The target is a bacterial transcriptional regulator.

Target sequence: MNSYHDDKEDLLRRLKKIEGQIKGIQKMIEKDTYCVDVLIQVAAVRSAINSVGKILLKSHTLGCVKDAINTEKQDDMIDELVDTFMKFMK

Starting minibinder sequence: MTIAELMKRWTGDQLIAALLLFVDMYVAHLEGEEAEDGEEVFERGLARAVRRQRRLAPVSDEQVHTVVAIAYSGRHGIPEEEALGSDFPVLRR

A model of the two together, with the target as the first chain:
């Protein structure tokens, strides 16, 4: 599993872009921008934040597996991850 | 037997590969939840994820089936034993 440092820099960069996109939406609303144009930007923000969630889930999952292989907690880790994955798929 | 019980028999490399597949299936799930024809979108994304996994990972077709059953059990709310016994057309490619 790659180190947290590789994910951290990318995650913060993505979140900074999302912050700018949200501020842009605020300005569009202040200017009474056409609703559909605002909705397009809202959809872009949703997609961008979902990408952050995917990265976090991947990093967390790989870290948990890597840590548990070296411990007596492997079976408990498998139980927890399967349960968590099923819940996320709802 | 539960999906977790089956996975406890796998090697660490197999577990890592299987859990990476699950992350890709989660992406497919999110795409399906956002689409009007969501089940078709989910299954296309799932098929892509399975094809990538078969190319890159040391897991058997039976192990891939077990991991895919997690996604169907969770997404459709069906019991694990039913999902494990199901035939998933996306796996026939």
């Amino acid at each position: 599993m790659n180190s947290y440092h590789d994910d951290k820099e990318d995650l913060l960069r993505r979140l900074k872009k999302i912050e700018g996109q949200i501020k842009g939406i605020q300005k569009m609303i202040e200017k009474d921008t056409y609703c559909v144009d605002v909705l397009i930007q809202v959809a872009a923000v949703r997609s961008a934040i979902n990408s952050v969630g995917k990265i976090l889930l991947k990093s967390h999952t790989l870290g948990c597996v890597k840590d548990a292989i070296n411990t007596e907690k492997q079976d408990d880790m498998i139980d927890e991850l399967v349960d968590t994955f099923m819940k996320f798929m709802k | 037997m539960t999906i977790a019980e089956l996975m406890k028999r796998w090697t660490g490399d197999q577990l890592i590969a299987a859990l990476l597949l699950f992350v890709d299936m989660y992406v497919a799930h999110l795409e399906g939840e956002e689409a009007e024809d969501g089940e078709e979108v989910f299954e296309r994304g799932l098929a892509r994820a399975v094809r990538r996994q078969r190319r890159l990972a040391p897991v058997s077709d039976e192990q891939v089936h077990t991991v895919v059953a997690i996604a169907y059990s969770g997404r459709h709310g069906i019991p694990e034993e039913e999902a494990l016994g199901s035939d998933f057309p996306v796996l026939r490619r």

All structures and binding outcomes here are computed predictions, not laboratory measurements.

## Design 1: Glu31→Arg and Glu34→Arg

If Glu31→Arg and Glu34→Arg are introduced into the binder's helix 2, the prediction is impaired binding. Glu34 forms a salt bridge with target Arg46 and a hydrogen bond to target Asn50. Arg34 loses both and puts its positive charge beside Arg46. Position 31 has no persistent contact either way, so position 34 is the likelier cause, though neither substitution is tested alone. The starting design remains the baseline.

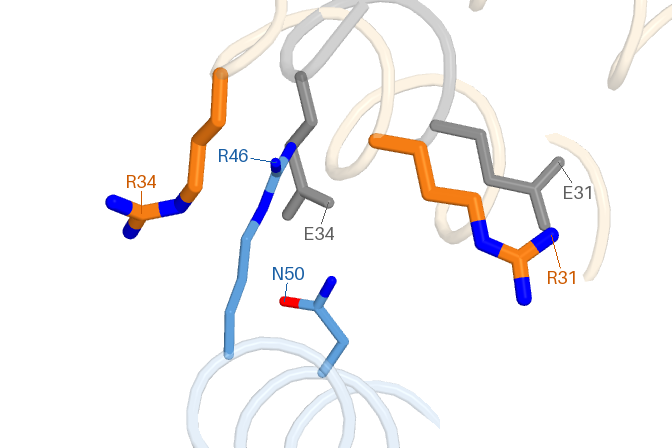
Glu34→Arg and Glu31→Arg, with old side chains in gray, new ones in orange, and target Arg46 and Asn50 in blue. In every panel, a dashed line is a polar contact in that particular model; only those that persist from model to model count as bonds in the text.

## Design 2: Lys8→Arg

Lys8→Arg likely leaves complex formation about the same. From helix 1, either side chain lies against target Asp75 and Ile78 and pairs with Asp79, suggesting that a long, positively charged residue of either kind will serve. Binder Ala4 loses touch with target Val82 at no evident cost. The baseline keeps lysine.

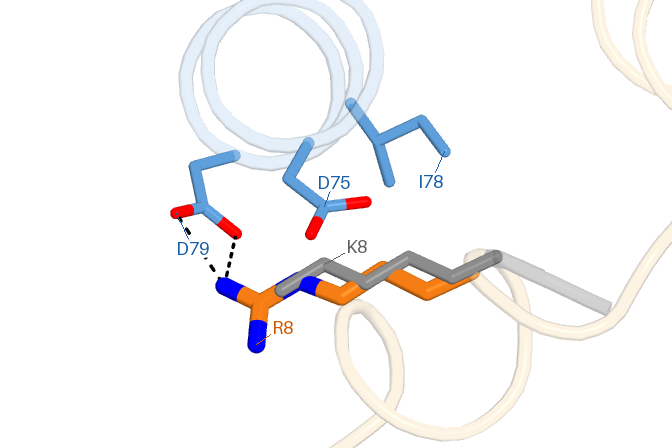
Lys8→Arg with target Asp75, Ile78 and Asp79.

## Design 3: Leu20→Gln

The Leu20→Gln variant, set against the baseline, is predicted to be a stronger binder. Leu20, in helix 2, rests on target Leu62, whereas glutamine finds no lasting partner. The gains appear elsewhere: binder Met7 meets target Ile78, Phe22 meets Leu81, and Ser73 meets Met86. Giving up the leucine contact may let the binder settle better along the target's hydrophobic surface. Gln20 is carried forward.

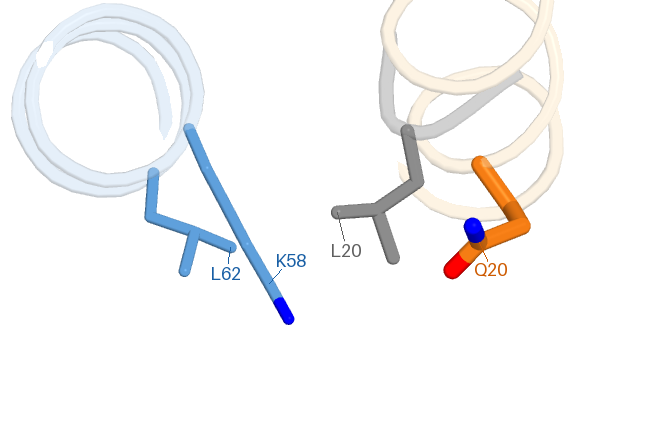
Leu20→Gln with target Lys58 and Leu62.

## Design 4: Met7→Tyr

Relative to the baseline, Met7→Tyr greatly weakens the predicted association. Met7, in helix 1, fits against target Ile78 and Val82. With tyrosine the binder cannot be placed reliably, so there are no new contacts to read. Plausibly, a rigid ring with a polar tip cannot fit where flexible methionine does. Met7 stays.

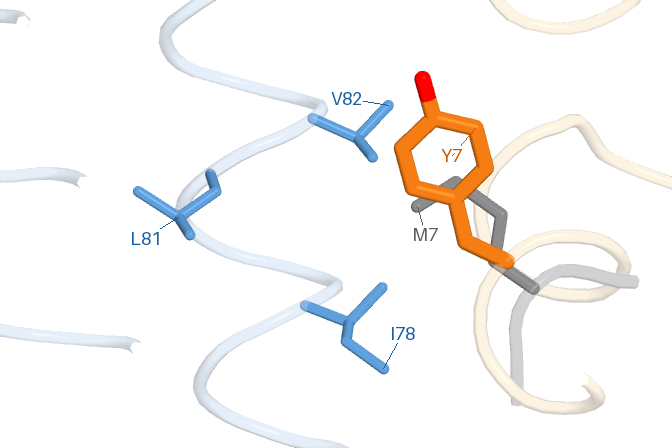
Met7→Tyr with target Ile78, Leu81 and Val82.

## Design 5: Trp10→Gln and His29→Glu

If Trp10→Gln and His29→Glu are made together, binding is expected to suffer severely. Trp10, in a loop, only grazes target Gln74. His29, in helix 2, leans on target Met89 and hydrogen-bonds to the backbone of Phe88 and Met89. The variant gives no trustworthy complex. Charged glutamate cannot donate hydrogen bonds as histidine can, which may matter, but losing tryptophan could also unsettle the binder's fold. Neither substitution is kept.

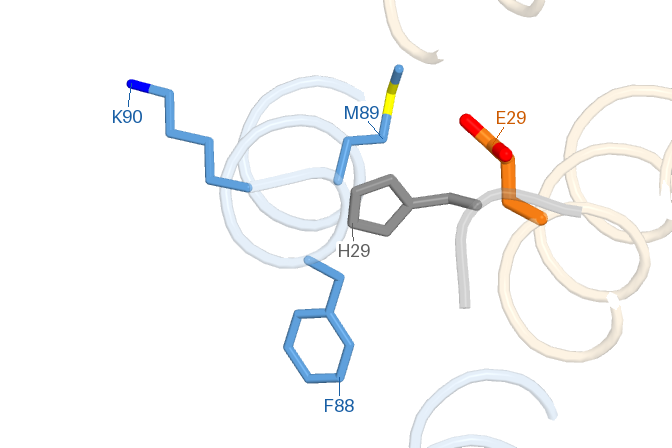
His29→Glu with target Phe88, Met89 and Lys90.

## Design 6: Leu15→Gln

Leu15→Gln likely disfavors complex formation. Leu15, early in helix 2, sits among target Ile69, Gln74 and Ile78. Glutamine stays against Gln74 and Ile78 and adds a hydrogen bond to Gln74, but loses Ile69. Binder Ile3 and Ser73 also part from target Val82 and Met86, although Leu19 gains Leu81. The hydrogen bond apparently does not repay putting an amide in a largely nonpolar site. Leu15 is retained.

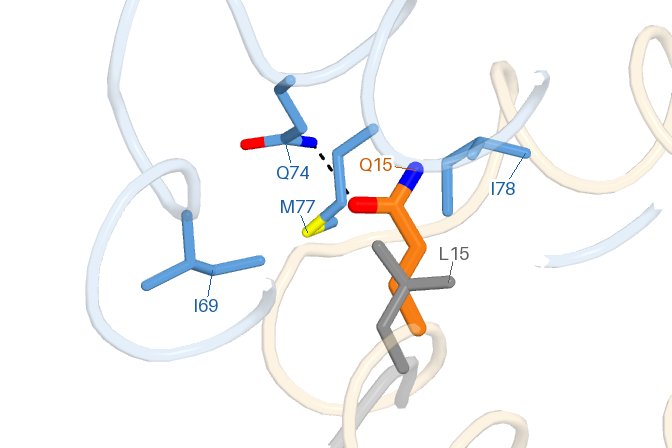
Leu15→Gln with target Ile69, Gln74, Met77 and Ile78.

## Design 7: Phe42→Trp

The Phe42→Trp variant is modelled as a weaker binder than the baseline. Phe42 reaches from helix 3 to target Met89, which the larger tryptophan hardly contacts. Binder Phe22 trades target Leu81 for Met89, His29 loses its hydrogen bond to the target's Phe88 backbone, and Met7 leaves target Ile78. The extra bulk seems to disturb its neighbors' fit. Phe42 stays.

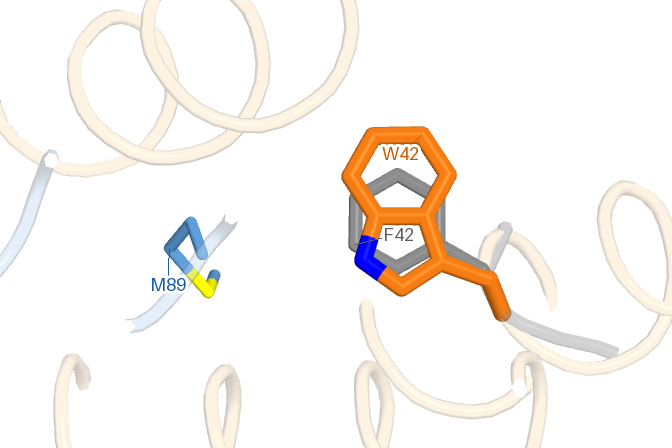
Phe42→Trp with target Met89.

## Design 8: Leu19→Tyr

Relative to the baseline, Leu19→Tyr does not appreciably alter the predicted association. Leu19, in helix 2, touches target Val65. Tyrosine also reaches target Thr61, Leu62 and Leu81, and hydrogen-bonds to Thr61 and the backbone of Leu57 and Leu62. Losses elsewhere may offset this, including binder Met7 on target Ile78 and the bond from binder Glu34 to target Asn50. More local contact need not mean a better interface, and the baseline is unchanged.

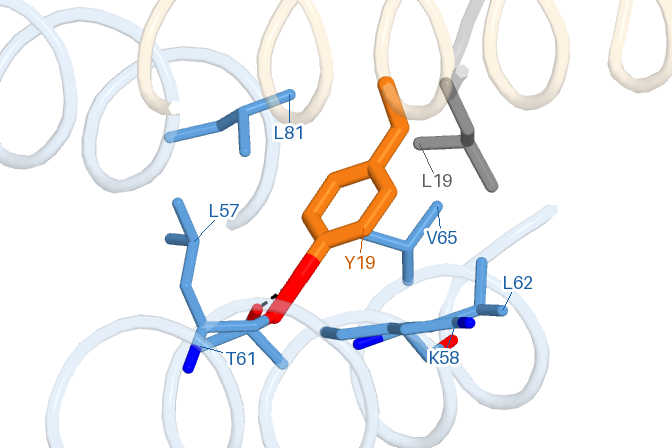
Leu19→Tyr with target Leu57, Lys58, Thr61, Leu62, Val65 and Leu81.

## Design 9: Lys8→Thr

If Lys8→Thr is introduced, the computed verdict is weaker binding. Threonine still touches target Asp75 and Ile78, but it is short and neutral, and the salt bridge to Asp79 disappears. Other contacts shift too, with binder Ala4 moving from target Val82 to Asp79. Since arginine preserves both the bridge and the predicted binding, the charge pair is probably what counts. Lys8 remains.

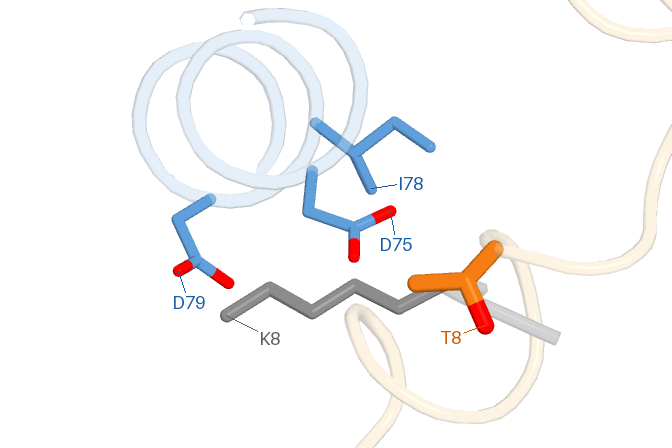
Lys8→Thr with target Asp75, Ile78 and Asp79.

## Design 10: Lys8→Arg and Tyr26→Asp

Lys8→Arg with Tyr26→Asp likely disfavors complex formation strongly. In the baseline, Lys8 pairs with target Asp79, while Tyr26, in helix 2, lies across target Lys54, Leu57 and Phe88. No dependable arrangement emerges for the variant. Arg8 alone is tolerated in the starting design, so suspicion falls on Asp26, which offers a small charged group to a mostly hydrophobic patch. Both are set aside.

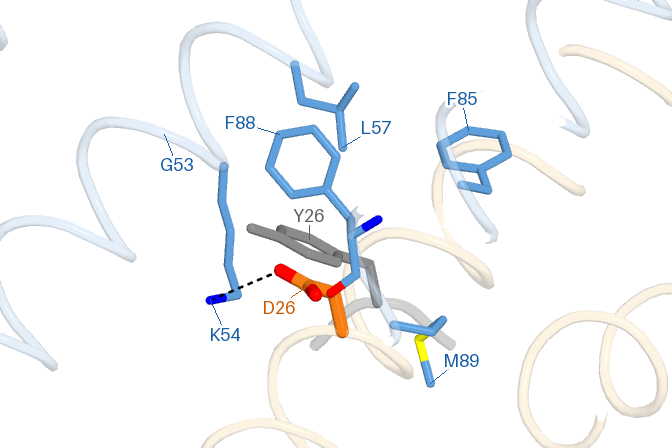
Tyr26→Asp with target Gly53, Lys54, Leu57, Phe85, Phe88 and Met89.

## Design 11: Ile16→Leu

The Ile16→Leu variant is expected to bind more strongly than the baseline. Ile16, in helix 2, only brushes target Val65, while leucine engages both Val65 and the loop residue Ile69. Binder His29 also gains a hydrogen bond to the backbone of target Lys90. The side chains are isomers, so the benefit presumably comes from shape, with leucine branching farther from the backbone. Leu16 joins Gln20 in the baseline.

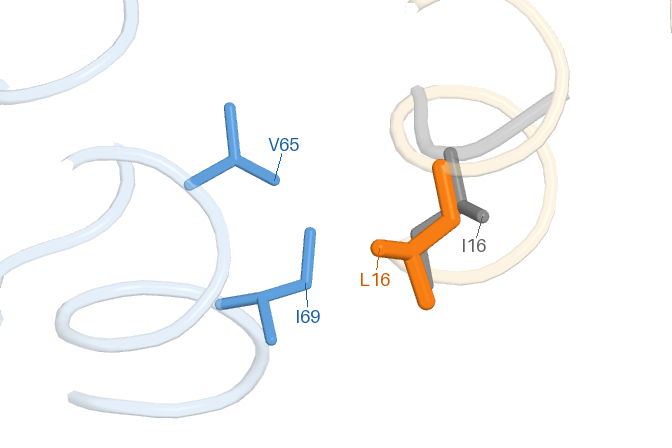
Ile16→Leu with target Val65 and Ile69.

## Design 12: Arg75→Asp

Relative to the baseline, Arg75→Asp sharply weakens the modelled association. Binder Arg75, in helix 4, shares a backbone-to-backbone hydrogen bond with target Met89. Aspartate loses it and merely skims Met89 and Lys90, while binder Leu19 picks up target Thr61. The side chain's effect on that bond would be indirect: a negative charge may sit poorly near the end of the target chain, or aspartate may distort the helix. Arg75 stays.

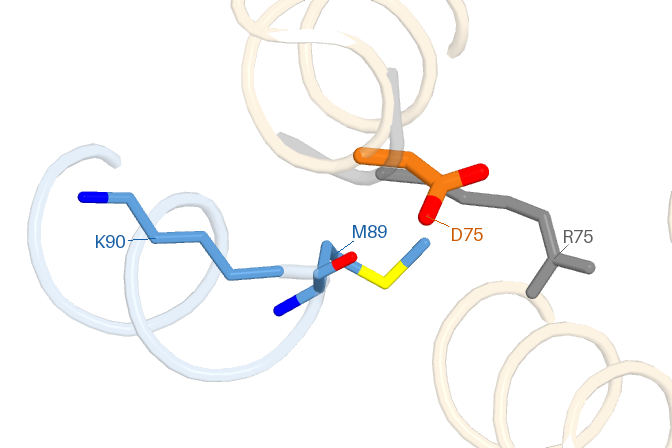
Arg75→Asp with target Met89 and Lys90.

## Design 13: Leu30→Val

If Leu30→Val is introduced, predicted binding improves. Both residues contact target Asn50 and Lys54 from helix 2, so the local contacts do not explain it. Nearby, binder Tyr26 gains target Met89 and His29 comes against target Lys90, although Leu16 loses target Val65. The shorter side chain may let this end of the helix sit closer. Val30 enters the baseline.

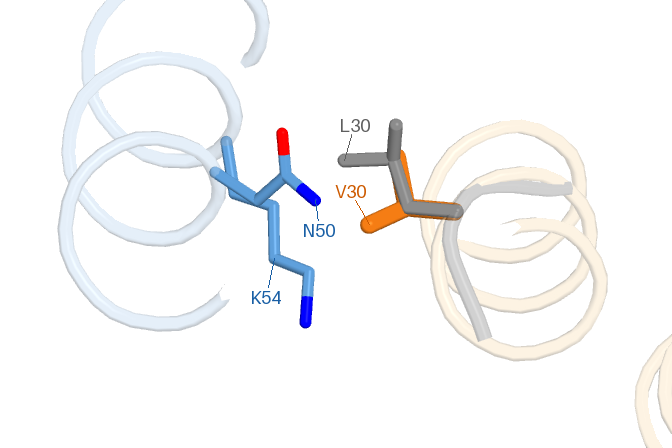
Leu30→Val with target Asn50 and Lys54.

## Design 14: Val30→Leu and Ile70→Ala

Val30→Leu with Ile70→Ala likely disfavors complex formation by a wide margin. Leu30 keeps target Asn50 but loses Lys54. In helix 4, Ile70 spans target Val82, Phe85 and Met86, whereas alanine reaches only Phe85. Among other shifts, binder Leu19 gains target Thr61 and Leu81 as binder Phe22 leaves Leu81. Undoing Val30 probably costs something, but this pair does not isolate the effect of Ala70. The baseline stands.

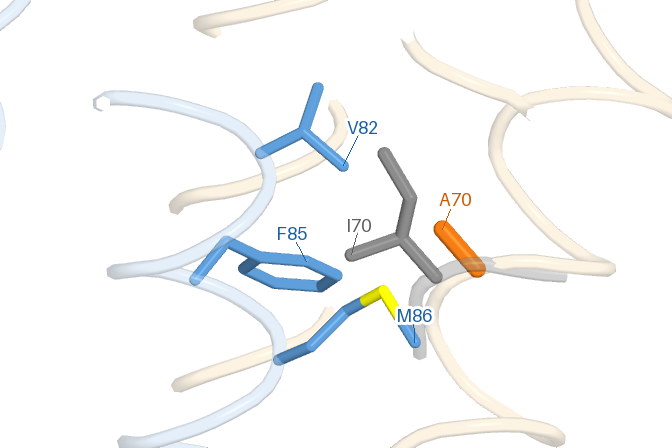
Ile70→Ala with target Val82, Phe85 and Met86.

## Design 15: Glu31→Ala and Glu34→Asp

The variant with Glu31→Ala and Glu34→Asp is predicted to be a weaker binder than the baseline. Ala31 loses a faint contact with target Lys54, and the shorter Asp34 exchanges the hydrogen bond to target Asn50 for a salt bridge with Arg46. Binder Tyr26 and Val30 also lose target Met89 and Lys54, respectively. Glutamate's reach may matter at either position, and both glutamates stay.

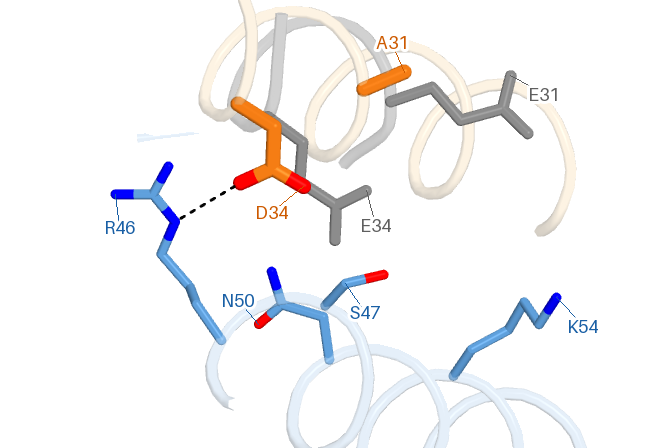
Glu34→Asp and Glu31→Ala with target Arg46, Ser47, Asn50 and Lys54.

## Design 16: Leu19→Ala

Relative to the baseline, Leu19→Ala leaves the computed association essentially unaltered. Alanine still touches target Val65. Binder Leu15 gains target Ile69 and Leu16 gains Val65 and Lys66, while binder Met7, Tyr26 and His29 give up some contact. Together with the tyrosine result, this suggests that position 19 tolerates very different sizes. The substitution is not adopted here.

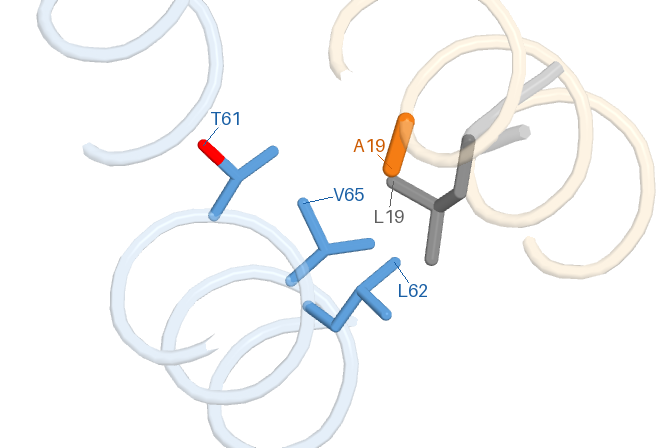
Leu19→Ala with target Thr61, Leu62 and Val65.

## Design 17: Leu19→Ala and Ile70→Ala

If Leu19→Ala and Ile70→Ala are combined, the prediction is improved binding. Ala19 keeps target Val65, and Ala70 keeps Phe85 while losing Val82 and Met86. Along helix 2, Leu15, Leu16 and Val23 gain target Ile69, Val65 and Thr61, respectively, though binder Met7, Tyr26 and His29 lose some contact.

Ala19 alone is neutral, so Ala70 appears to help in its company, despite the poor result alongside Leu19 and Leu30. Perhaps trimming both positions lets the helices seat differently, but the contacts do not settle this. Both substitutions are kept.

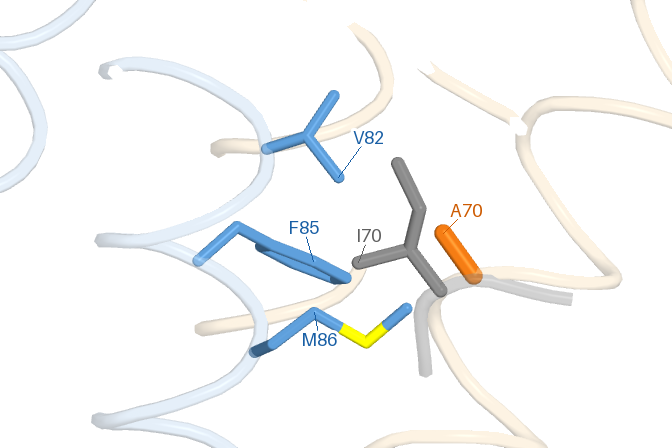
Ile70→Ala with target Val82, Phe85 and Met86.

## What the target wants

Design 17 is the best overall and is predicted to bind far better than the start. It carries Ile16→Leu, Leu19→Ala, Leu20→Gln, Leu30→Val and Ile70→Ala.

Final sequence: MTIAELMKRWTGDQLLAAAQLFVDMYVAHVEGEEAEDGEEVFERGLARAVRRQRRLAPVSDEQVHTVVAAAYSGRHGIPEEEALGSDFPVLRR

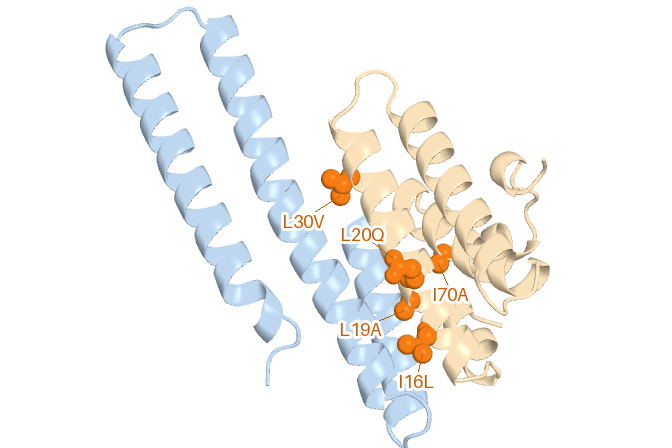
The final complex, with the target in pale blue, the binder in pale orange, and side chains that differ from the start as orange spheres.

The predictions favor a hydrophobic face on binder helix 2, with leucines at 15 and 16 against target Val65, Ile69 and Ile78, and aromatic Tyr26 against target Lys54, Leu57 and Phe88. Binder Phe22 and Val23 fill out this face but are never varied. Around target Met89, the preference is for keeping binder His29, Phe42 and Arg75. At the edges, it is for a long positive side chain at 8 facing target Asp79, and glutamates at 31 and 34 near target Lys54 and Asn50.

Fit appears to count for more than bulk: the models prefer glutamine to leucine at 20, valine at 30, and alanines at 19 and 70 as a pair. They argue against tyrosine at 7, threonine at 8, glutamine at 15, tryptophan at 42 and aspartate at 75. On the less direct evidence of paired substitutions, they also disfavor acidic residues at 26 and 29 and a positive charge facing target Arg46.